The target is the C2 domain of extended synaptotagmin-3 from Xenopus tropicalis.

Target sequence: MTGEVEVSVRYASLRRCLVVLINSCRNLIQCSSNGADPYVRIYLLPDRKWSGRKKTSVKRKTLNPQYNERFEFLVSQEEAKKRMLDVAVKNNRGFGSHERKELGKVLVDLSCDDLVKGFTKWF

Starting antibody Fv, numbered sequentially along each chain: VH: EVQLVQSGAEVKKPGASVKVSCKASGYTLPNDQDHWVRQAPGQGLEWIGGINPNSGKTVYRRKFQGRVTMTADTSTSTVYMELSSLRSEDTAVYYCARVSYFFGKTVWGQGTLVTVSS VL: DVQVTQSPSSLSASVGDRVTITCRSSQSLINKYGEDFLSWYLHKPGKAPQLLIYEVEERDSGVPDRFSGSGSGTDFTLTISSLQPEDFATYYCMQASKSTLTFGQGTKVEIK

The predicted pose of the binder on its target:
């Protein structure tokens, strides 16, 4: 991982869902003279189906994108604690581009602690 | 975990100003709001106003408009509340509180006693 | 302007009693994500307000199980299932909007 992504996570008991905020990235690797066009893609593992895939908007020409984008996964708290988030930072590139597509990847462990309280961390 | 630590107690004369600081430890999310609340002796909790510590955008309770100024210093993770034209009825404990809209929780500072006496 | 009305304003109770305090908002507190930002605080003279319950029903860390919150939208309840000596205090509900805070007037729980 050559850059960092800030992720906030909590479990919303009343709505029975896992809530994930993709806040921002910083110090991403440069893909061209104009930086990169990053977006963030998320799975709640082991689910890798297209229907479970979440992604942010694309921010253009930046290595320090700001997203503040919220995503929800309908799962029980007990199930969420057994799982991990697969968070990948991707470069949005055109057909035939030789630019680097993946800028970094991290697994976010949900197995510990009071998920209702939640956490924020740079990865 | 966010923690809020406030500046120490102040004693002021009527007509003076007081500036109370509130330093946050931990991360600040874009939609977080820092609020100032006071409690005078024998009174309930009274909201004064709020500030987004990231943008510096403020909202003041109408009662305090013209006398209160809130500012944010992102480099030190500190917000300030300045109350001017102090009167004896401004004697209170002043609290800062951070509302995290993502986490649904409010964190409070330890309070700052401001005494206004002639 | 959101107004929050708390009742009763005071009550007398004995250790072991079940205590119920209500909080009513002039408008729904549900945000665009379906969340209610209604909290309950315990306050004793000379001490900062202590968070008991946030987001309607979530106990803060270290808050005993005898404290519970319920409700939605405009009507909310704090229940103390078996009052303890340390529970004699003033209780506040508080709504948090994106830009303002509103407190109930408080409920003083006194020993009978």
């Amino acid at each position: 991982m050559t850059g960092e992504v800030e992720v906030s996570v909590r479990y919303a008991s009343l709505r029975r869902c896992l809530v994930v905020l993709i806040n921002s990235c910083r110090n991403l690797i440069q893909c061209s003279s104009n930086g990169a066009d990053p977006y963030v893609r998320i799975y709640l593992l082991p689910d890798r189906k297209w229907s479970g895939r979440k992604k942010t908007s694309v921010k253009r020409k930046t290595l320090n994108p700001q997203y503040n984008e919220r995503f929800e996964f309908l799962v029980s708290q007990e199930e969420a604690k057994k799982r991990m988030l697969d968070v990948a930072v991707k470069n949005n590139r055109g057909f035939g581009s030789h630019e680097r597509k993946e800028l970094g990847k991290v697994l976010v462990d949900l197995s510990c602690d009071d998920l209702v309280k939640g956490f924020t961390k740079w990865f | 975990e966010v923690q809020l630590v406030q500046s120490g107690a102040e004693v002021k004369k009527p007509g003076a100003s007081v500036k109370v600081s509130c330093k946050a430890s931990g991360y600040t999310l874009p939609n977080d709001q820092d609020h100032w609340v006071r409690q005078a002796p024998g009174q309930g909790l009274e909201w004064i106003g709020g500030i987004n510590p990231n943008s510096g955008k403020t909202v003041y309770r109408r009662k305090f408009q013209g006398r209160v100024t809130m500012t944010a210093d992102t480099s030190t993770s500190t917000v300030y509340m300045e109350l001017s034209s102090l009167r004896s009825e401004d004697t209170a404990v002043y609290y800062c509180a951070r509302v995290s809209y993502f986490f649904g929780k409010t964190v409070w500072g330890q309070g700052t006693l401001v005494t206004v006496s002639s | 302007d959101v107004q929050v009305t708390q009742s009763p304003s005071s009550l007398s109770a004995s250790v072991g009693d079940r205590v119920t305090i209500t909080c009513r908002s002039s408008q729904s507190l549900i945000n665009k994500y379906g969340e209610d930002f209604l909290s309950w605080y315990l306050h004793k003279p000379g001490k900062a307000p202590q968070l008991l319950i946030y987001e309607v029903e979530e106990r803060d860390s270290g808050v005993p199980d005898r404290f519970s919150g319920s409700g939605s939208g405009t009507d909310f309840t704090l229940t103390i299932s078996s009052l303890q000596p340390e529970d004699f205090a003033t209780y506040y509900c508080m709504q948090a909007s994106k830009s303002t805070l509103t407190f109930g007037q408080g409920t003083k729980v006194e020993i009978k």

All structures and outcomes here are predicted by computation rather than measured, so real binding may differ.

Q: How does heavy-chain F103->Q/light-chain Y33->D compare with the starting design?

A: It is a large predicted loss, and the start remains the working design. Heavy-chain F103 lies against target R10, G118 and F119, while light-chain Y33 rests on target R70 and makes a backbone hydrogen bond to R15. The mutant cannot be placed reliably on the target. Losing either aromatic ring could be responsible.

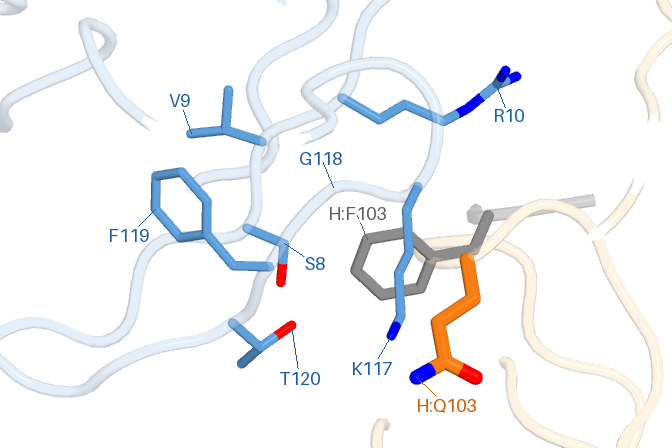
Heavy-chain F103->Q overlaid on the starting pose, with the old side chain gray, the new one orange, and target residues including R10, G118 and F119 blue. Here and below, any dashes link polar atoms that lie close in one sampled model; the discussion ignores those that don't recur across predictions.

Q: What comes of heavy-chain Y27->N/P30->S/F103->Y?

A: A predicted loss, so these mutations are dropped. Heavy-chain Y103 adds hydrogen bonds to target T120 and the F119 backbone, but gives up the packing on target R10. Heavy-chain S30 only grazes target N68, where proline met both N23 and N68, and heavy-chain F102 loses target V20. Heavy-chain N27 retains the contact with target T120. The new hydrogen bonds apparently do not repay the lost packing.

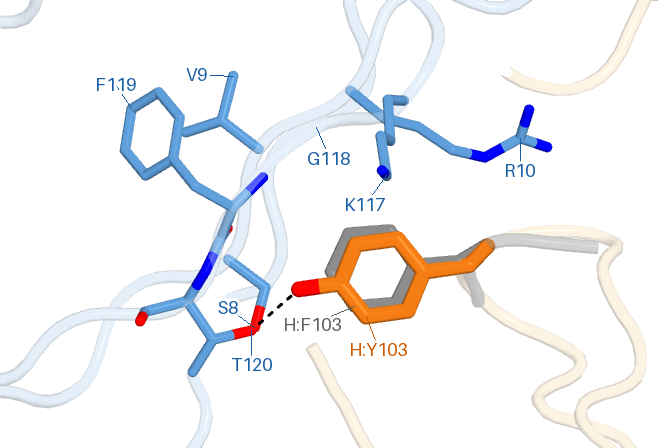
Heavy-chain F103->Y beside target R10, G118, F119 and T120.

Q: What does light-chain Y33->N do?

A: The prediction is essentially unchanged, and the working design keeps tyrosine. Asparagine preserves both the backbone hydrogen bond to target R15 and the contact with target R70, suggesting that this position does not require an aromatic ring.

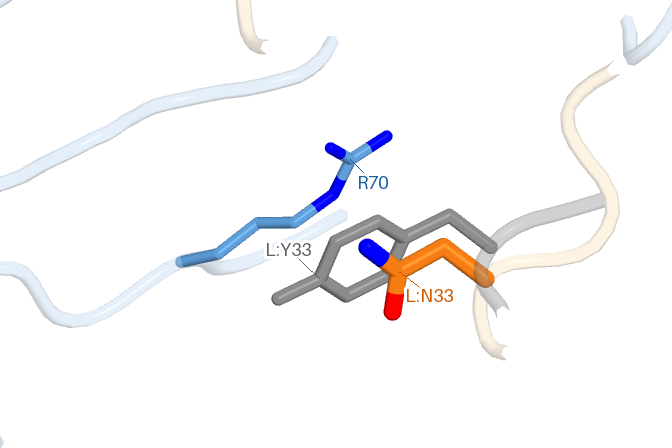
Light-chain Y33->N beside target R70.

Q: How does heavy-chain Y27->W/light-chain E35->V/V56->T fare?

A: It suffers a large predicted loss and is set aside. Light-chain E35 forms salt bridges with target R10, R15 and R70, whereas uncharged valine merely leans on R15. Heavy-chain W27 still meets target T120, and light-chain T56 loses a faint contact with target L14.

Nearby, light-chain Y33 loses its hydrogen bond to target R15, and light-chain E58 trades packing on target V116 for hydrogen bonds to the backbone of S13 and L14. Removing an acid from the arginine cluster is a likely cause, though the other mutations may contribute.

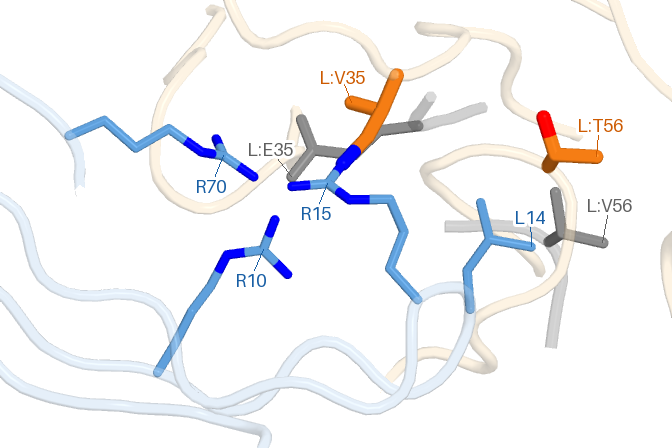
Light-chain E35->V/V56->T with target R10, L14, R15 and R70.

Q: What is the effect of heavy-chain F102->E/light-chain Y54->R?

A: The predicted loss is large, and neither mutation is kept. Heavy-chain F102 nestles against target strand residues S8, V9, R10, V19, V20 and L21, with a backbone hydrogen bond to R10. Light-chain Y54, in the framework, just brushes target V116 and K117. No dependable complex emerges for the mutant, but a carboxylate on a largely nonpolar patch and an arginine near a lysine could both be unfavorable.

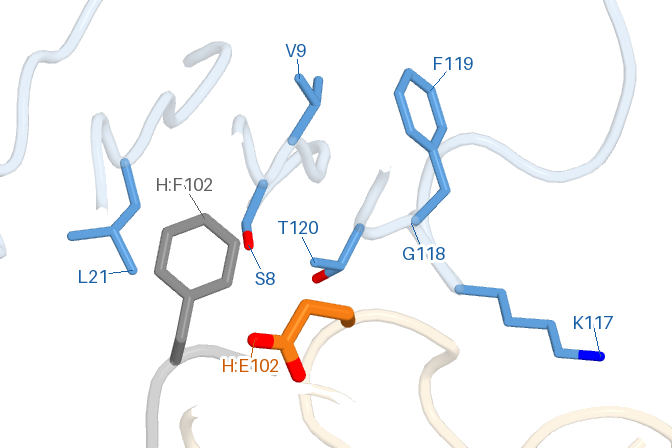
Heavy-chain F102->E overlaid on the working design's pose, near target S8, V9, L21 and F119.

Q: What happens with heavy-chain F102->Y/light-chain E55->Q/E57->S?

A: A large predicted loss leaves the working design as it is. Heavy-chain Y102 hydrogen-bonds to the backbone of target S8 and V19, but no longer packs against V9 and V20. Light-chain Q55 lacks the charge for glutamate's salt bridge to target R10, and light-chain S57 hardly reaches target L14, which E57 lay against. Light-chain E35 gains some packing on target R15. Each mutation gives something up, so the cost cannot be assigned to just one.

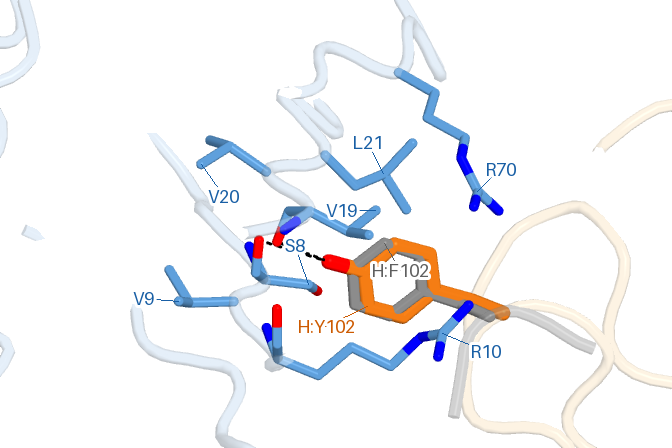
Heavy-chain F102->Y among target S8, V9, R10, V19, V20 and L21.

Q: What does heavy-chain F102->Y do alone?

A: It gives a large predicted loss and is discarded. Phenylalanine's close fit on the target strands gives way to an uncertain placement of the antibody. Since the only addition is a hydroxyl, the site probably has little room for extra length or polarity at the ring's tip.

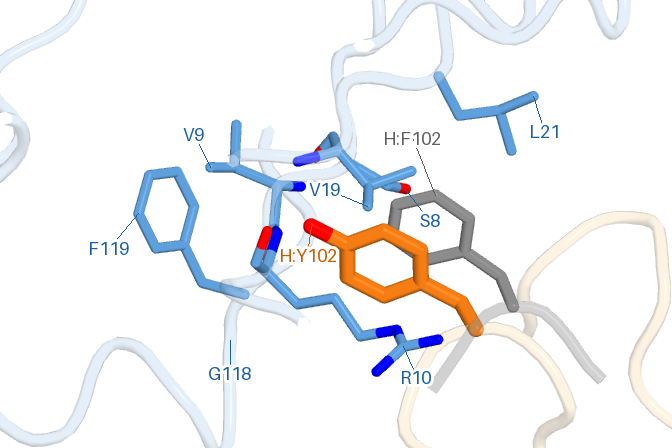
Heavy-chain F102->Y superimposed on the working design's pose, with target S8, V9, R10, V19 and L21.

Q: And heavy-chain F102->E by itself?

A: This is also a large predicted loss, so phenylalanine stays. There is no trustworthy pose to inspect, but the mutation is costly even without light-chain Y54->R. Burying a charge against target V9, V19 and L21 would presumably cost more than nearby R10 could return.

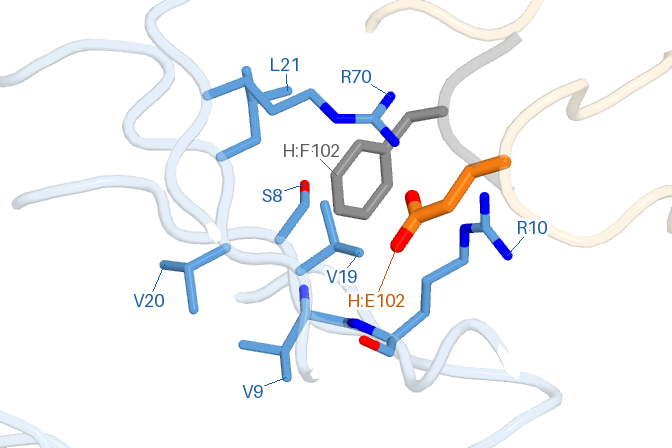
Heavy-chain F102->E overlaid on the working design's pose, with target V9, R10, V19 and L21.

Q: How does heavy-chain F102->Q compare?

A: The mutant shows a large predicted loss and is not retained. Its position on the target is unresolved. Glutamine is neutral, so charge alone cannot explain the results at this site. Taken together, tyrosine, glutamate and glutamine point to a need for a well-fitted nonpolar side chain.

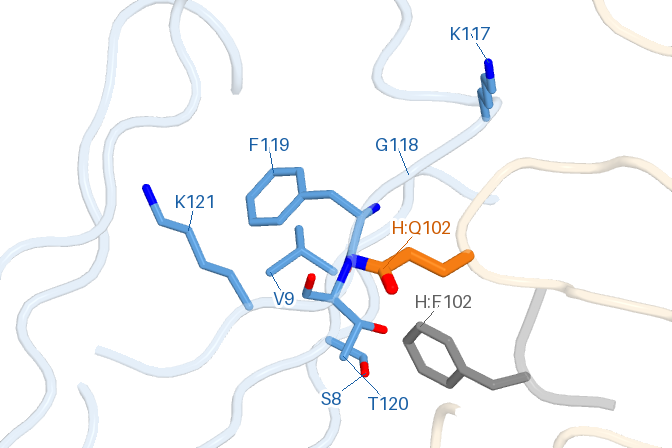
Heavy-chain F102->Q set onto the working design's pose, near target S8, V9, F119 and T120.

Q: What follows from heavy-chain F103->H/light-chain Y33->D/E57->H?

A: A large predicted loss follows, and the working design stands. The original residues pack against target R10, G118 and F119 from the heavy chain, and target R70 and L14 from the light chain. The mutant's contacts cannot be read with confidence. As in the first mutant, a polar replacement for heavy-chain F103 comes with light-chain D33, so their effects remain entangled.

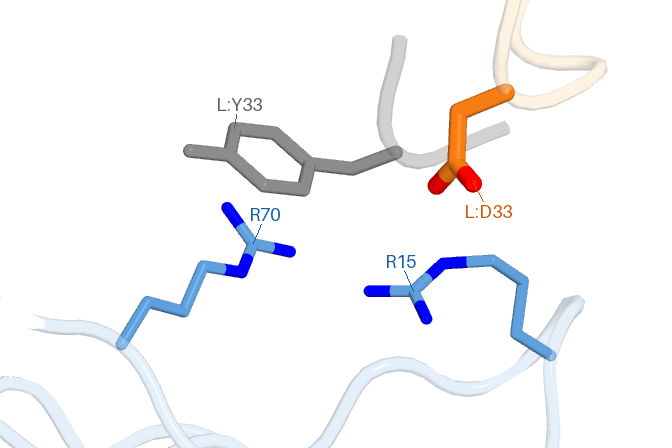
Light-chain Y33->D overlaid on the working design's pose, beside target R15 and R70.

Q: What about heavy-chain F102->E/light-chain Y33->D/Y54->D?

A: It is dropped after a large predicted loss. Extra acids might seem suited to a site rich in arginine and lysine, yet no convincing pose results. Heavy-chain F102->E is already very costly alone, so this mutant says little about either aspartate.

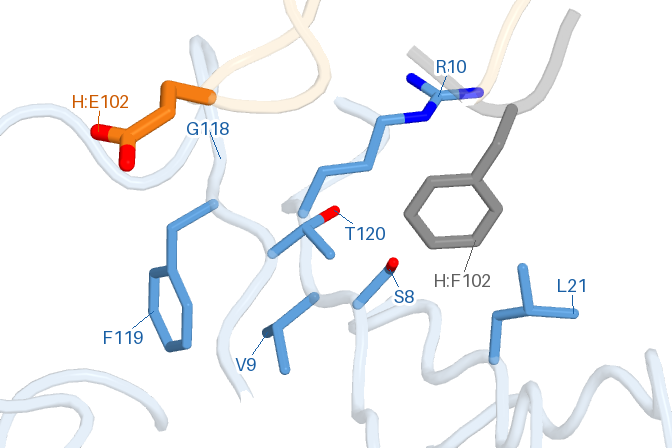
Heavy-chain F102->E superimposed on the working design's pose, near target S8, V9, R10 and L21.

Q: What does heavy-chain G104->P do?

A: It brings a predicted gain and enters the working design. Glycine has no consistent contact with the target, while proline rests against target R10. Its neighbors engage further too: heavy-chain Y101 now touches and hydrogen-bonds to target N68, and heavy-chain F103 reaches target S8. Proline restricts backbone motion, so it may hold CDR-H3 in a suitable shape as well as adding surface.

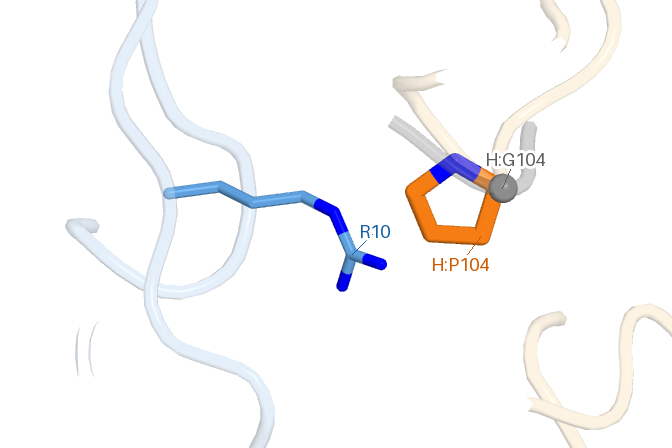
Heavy-chain G104->P beside target R10.

Q: How does light-chain Y33->L fare on this background?

A: The result is a predicted loss, and tyrosine is retained. Leucine keeps the backbone hydrogen bond to target R15 and the packing on R70, so the contacts do not explain the difference. Given that asparagine was tolerated earlier, a neutral side chain with a polar group may suit these arginines better than a pure hydrocarbon.

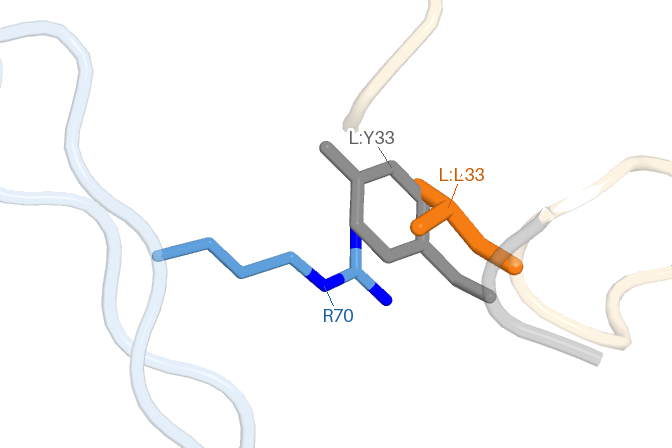
Light-chain Y33->L beside target R70.

Q: What is the effect of heavy-chain Y27->H/light-chain E57->I?

A: A predicted gain carries both into the working design. Heavy-chain H27 keeps tyrosine's contact with target T120 and adds a hydrogen bond to target E6. Light-chain I57 lies against target L14 as glutamate did, but offers that leucine a nonpolar partner. Either mutation or both could account for the gain, which comes even though heavy-chain P30 loses touch with target N68.

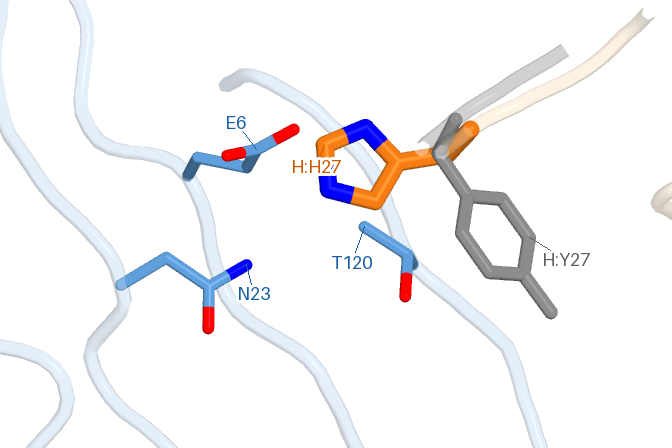
Heavy-chain Y27->H with target E6, N23 and T120.

Q: What comes of light-chain E35->K/V56->I?

A: The pair produces a predicted loss and is left out. Light-chain K35 finds no lasting partner in place of the salt bridges to target R10, R15 and R70. Light-chain I56 touches target L14, as valine does in the working design, while heavy-chain L29 loses its contact with target L21. Reversing the charge beside the arginines is the likelier cause, although it is not tested alone.

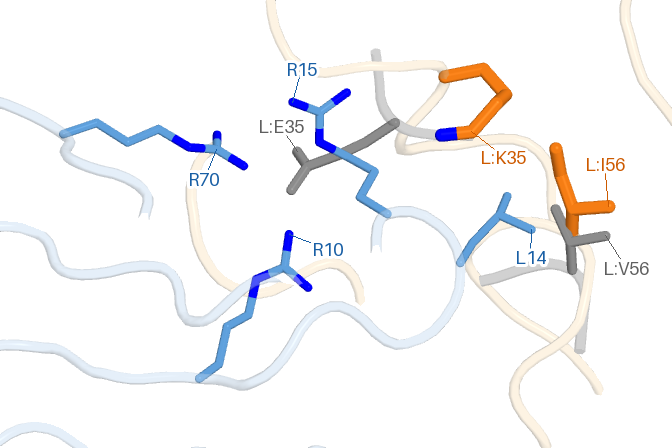
Light-chain E35->K/V56->I with target R10, L14, R15 and R70.

Q: How does heavy-chain K105->R/light-chain D36->V/E58->V compare?

A: It yields a predicted gain and becomes the working design. Light-chain V36 reaches target L14, where aspartate made no stable contact. Light-chain V58 gives up a hydrogen bond to target S13 but stays against V116, and light-chain I57 now also meets target S13. Heavy-chain R105 adds packing on target K117, although, like lysine, it puts a positive charge close to it.

Light-chain E35 loses its salt bridge to target R15. Better nonpolar coverage around target L14 and V116 plausibly outweighs this, but no single mutation can be credited.

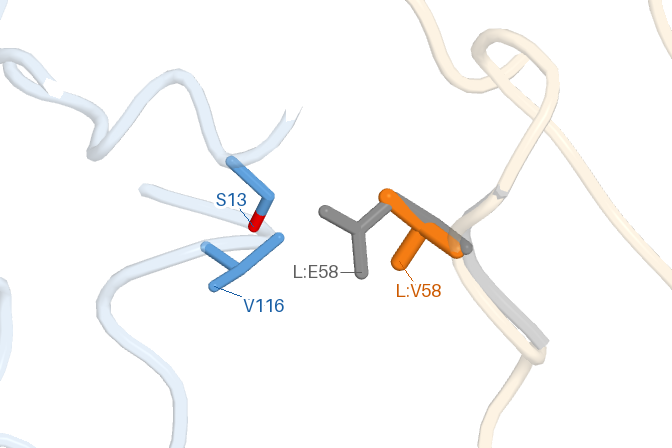
Light-chain E58->V beside target S13 and V116.

This last mutant is the best of the series, with a large predicted gain over the start and a confidently modelled interface. It carries heavy-chain Y27->H/G104->P/K105->R and light-chain D36->V/E57->I/E58->V.

Final sequence: VH: EVQLVQSGAEVKKPGASVKVSCKASGHTLPNDQDHWVRQAPGQGLEWIGGINPNSGKTVYRRKFQGRVTMTADTSTSTVYMELSSLRSEDTAVYYCARVSYFFPRTVWGQGTLVTVSS VL: DVQVTQSPSSLSASVGDRVTITCRSSQSLINKYGEVFLSWYLHKPGKAPQLLIYEVIVRDSGVPDRFSGSGSGTDFTLTISSLQPEDFATYYCMQASKSTLTFGQGTKVEIK

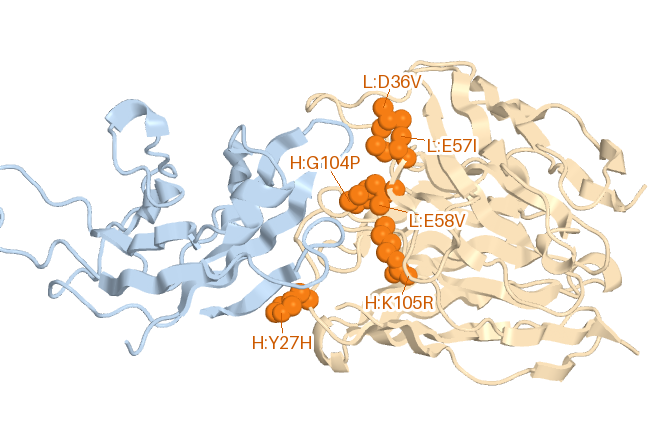
The whole final complex, with the target pale blue, the binder pale orange, and side chains that differ from the start as orange spheres.

Against this target, the predictions favor a nonpolar, aromatic CDR-H3 core: heavy-chain F102 on the strands around target V9, V19 and L21, with heavy-chain P104 against target R10. Heavy-chain F103 on target G118 and F119 also appears preferred, though it is only replaced alongside other mutations.

Around that core, they favor acids at light-chain 35 and 55 facing the target's arginines, and tyrosine or asparagine at light-chain 33. Small or branched hydrophobic residues at light-chain 36 and 56 to 58 suit target L14 and V116, and histidine at heavy-chain 27 offers a hydrogen bond to target E6. Apart from light-chain 33, these outer preferences rest on combined mutations.

The predictions argue against polar or charged replacements at heavy-chain 102, even tyrosine, against leucine at light-chain 33, and against combinations that strip acids from the arginine cluster or trade core packing for extra hydrogen bonds.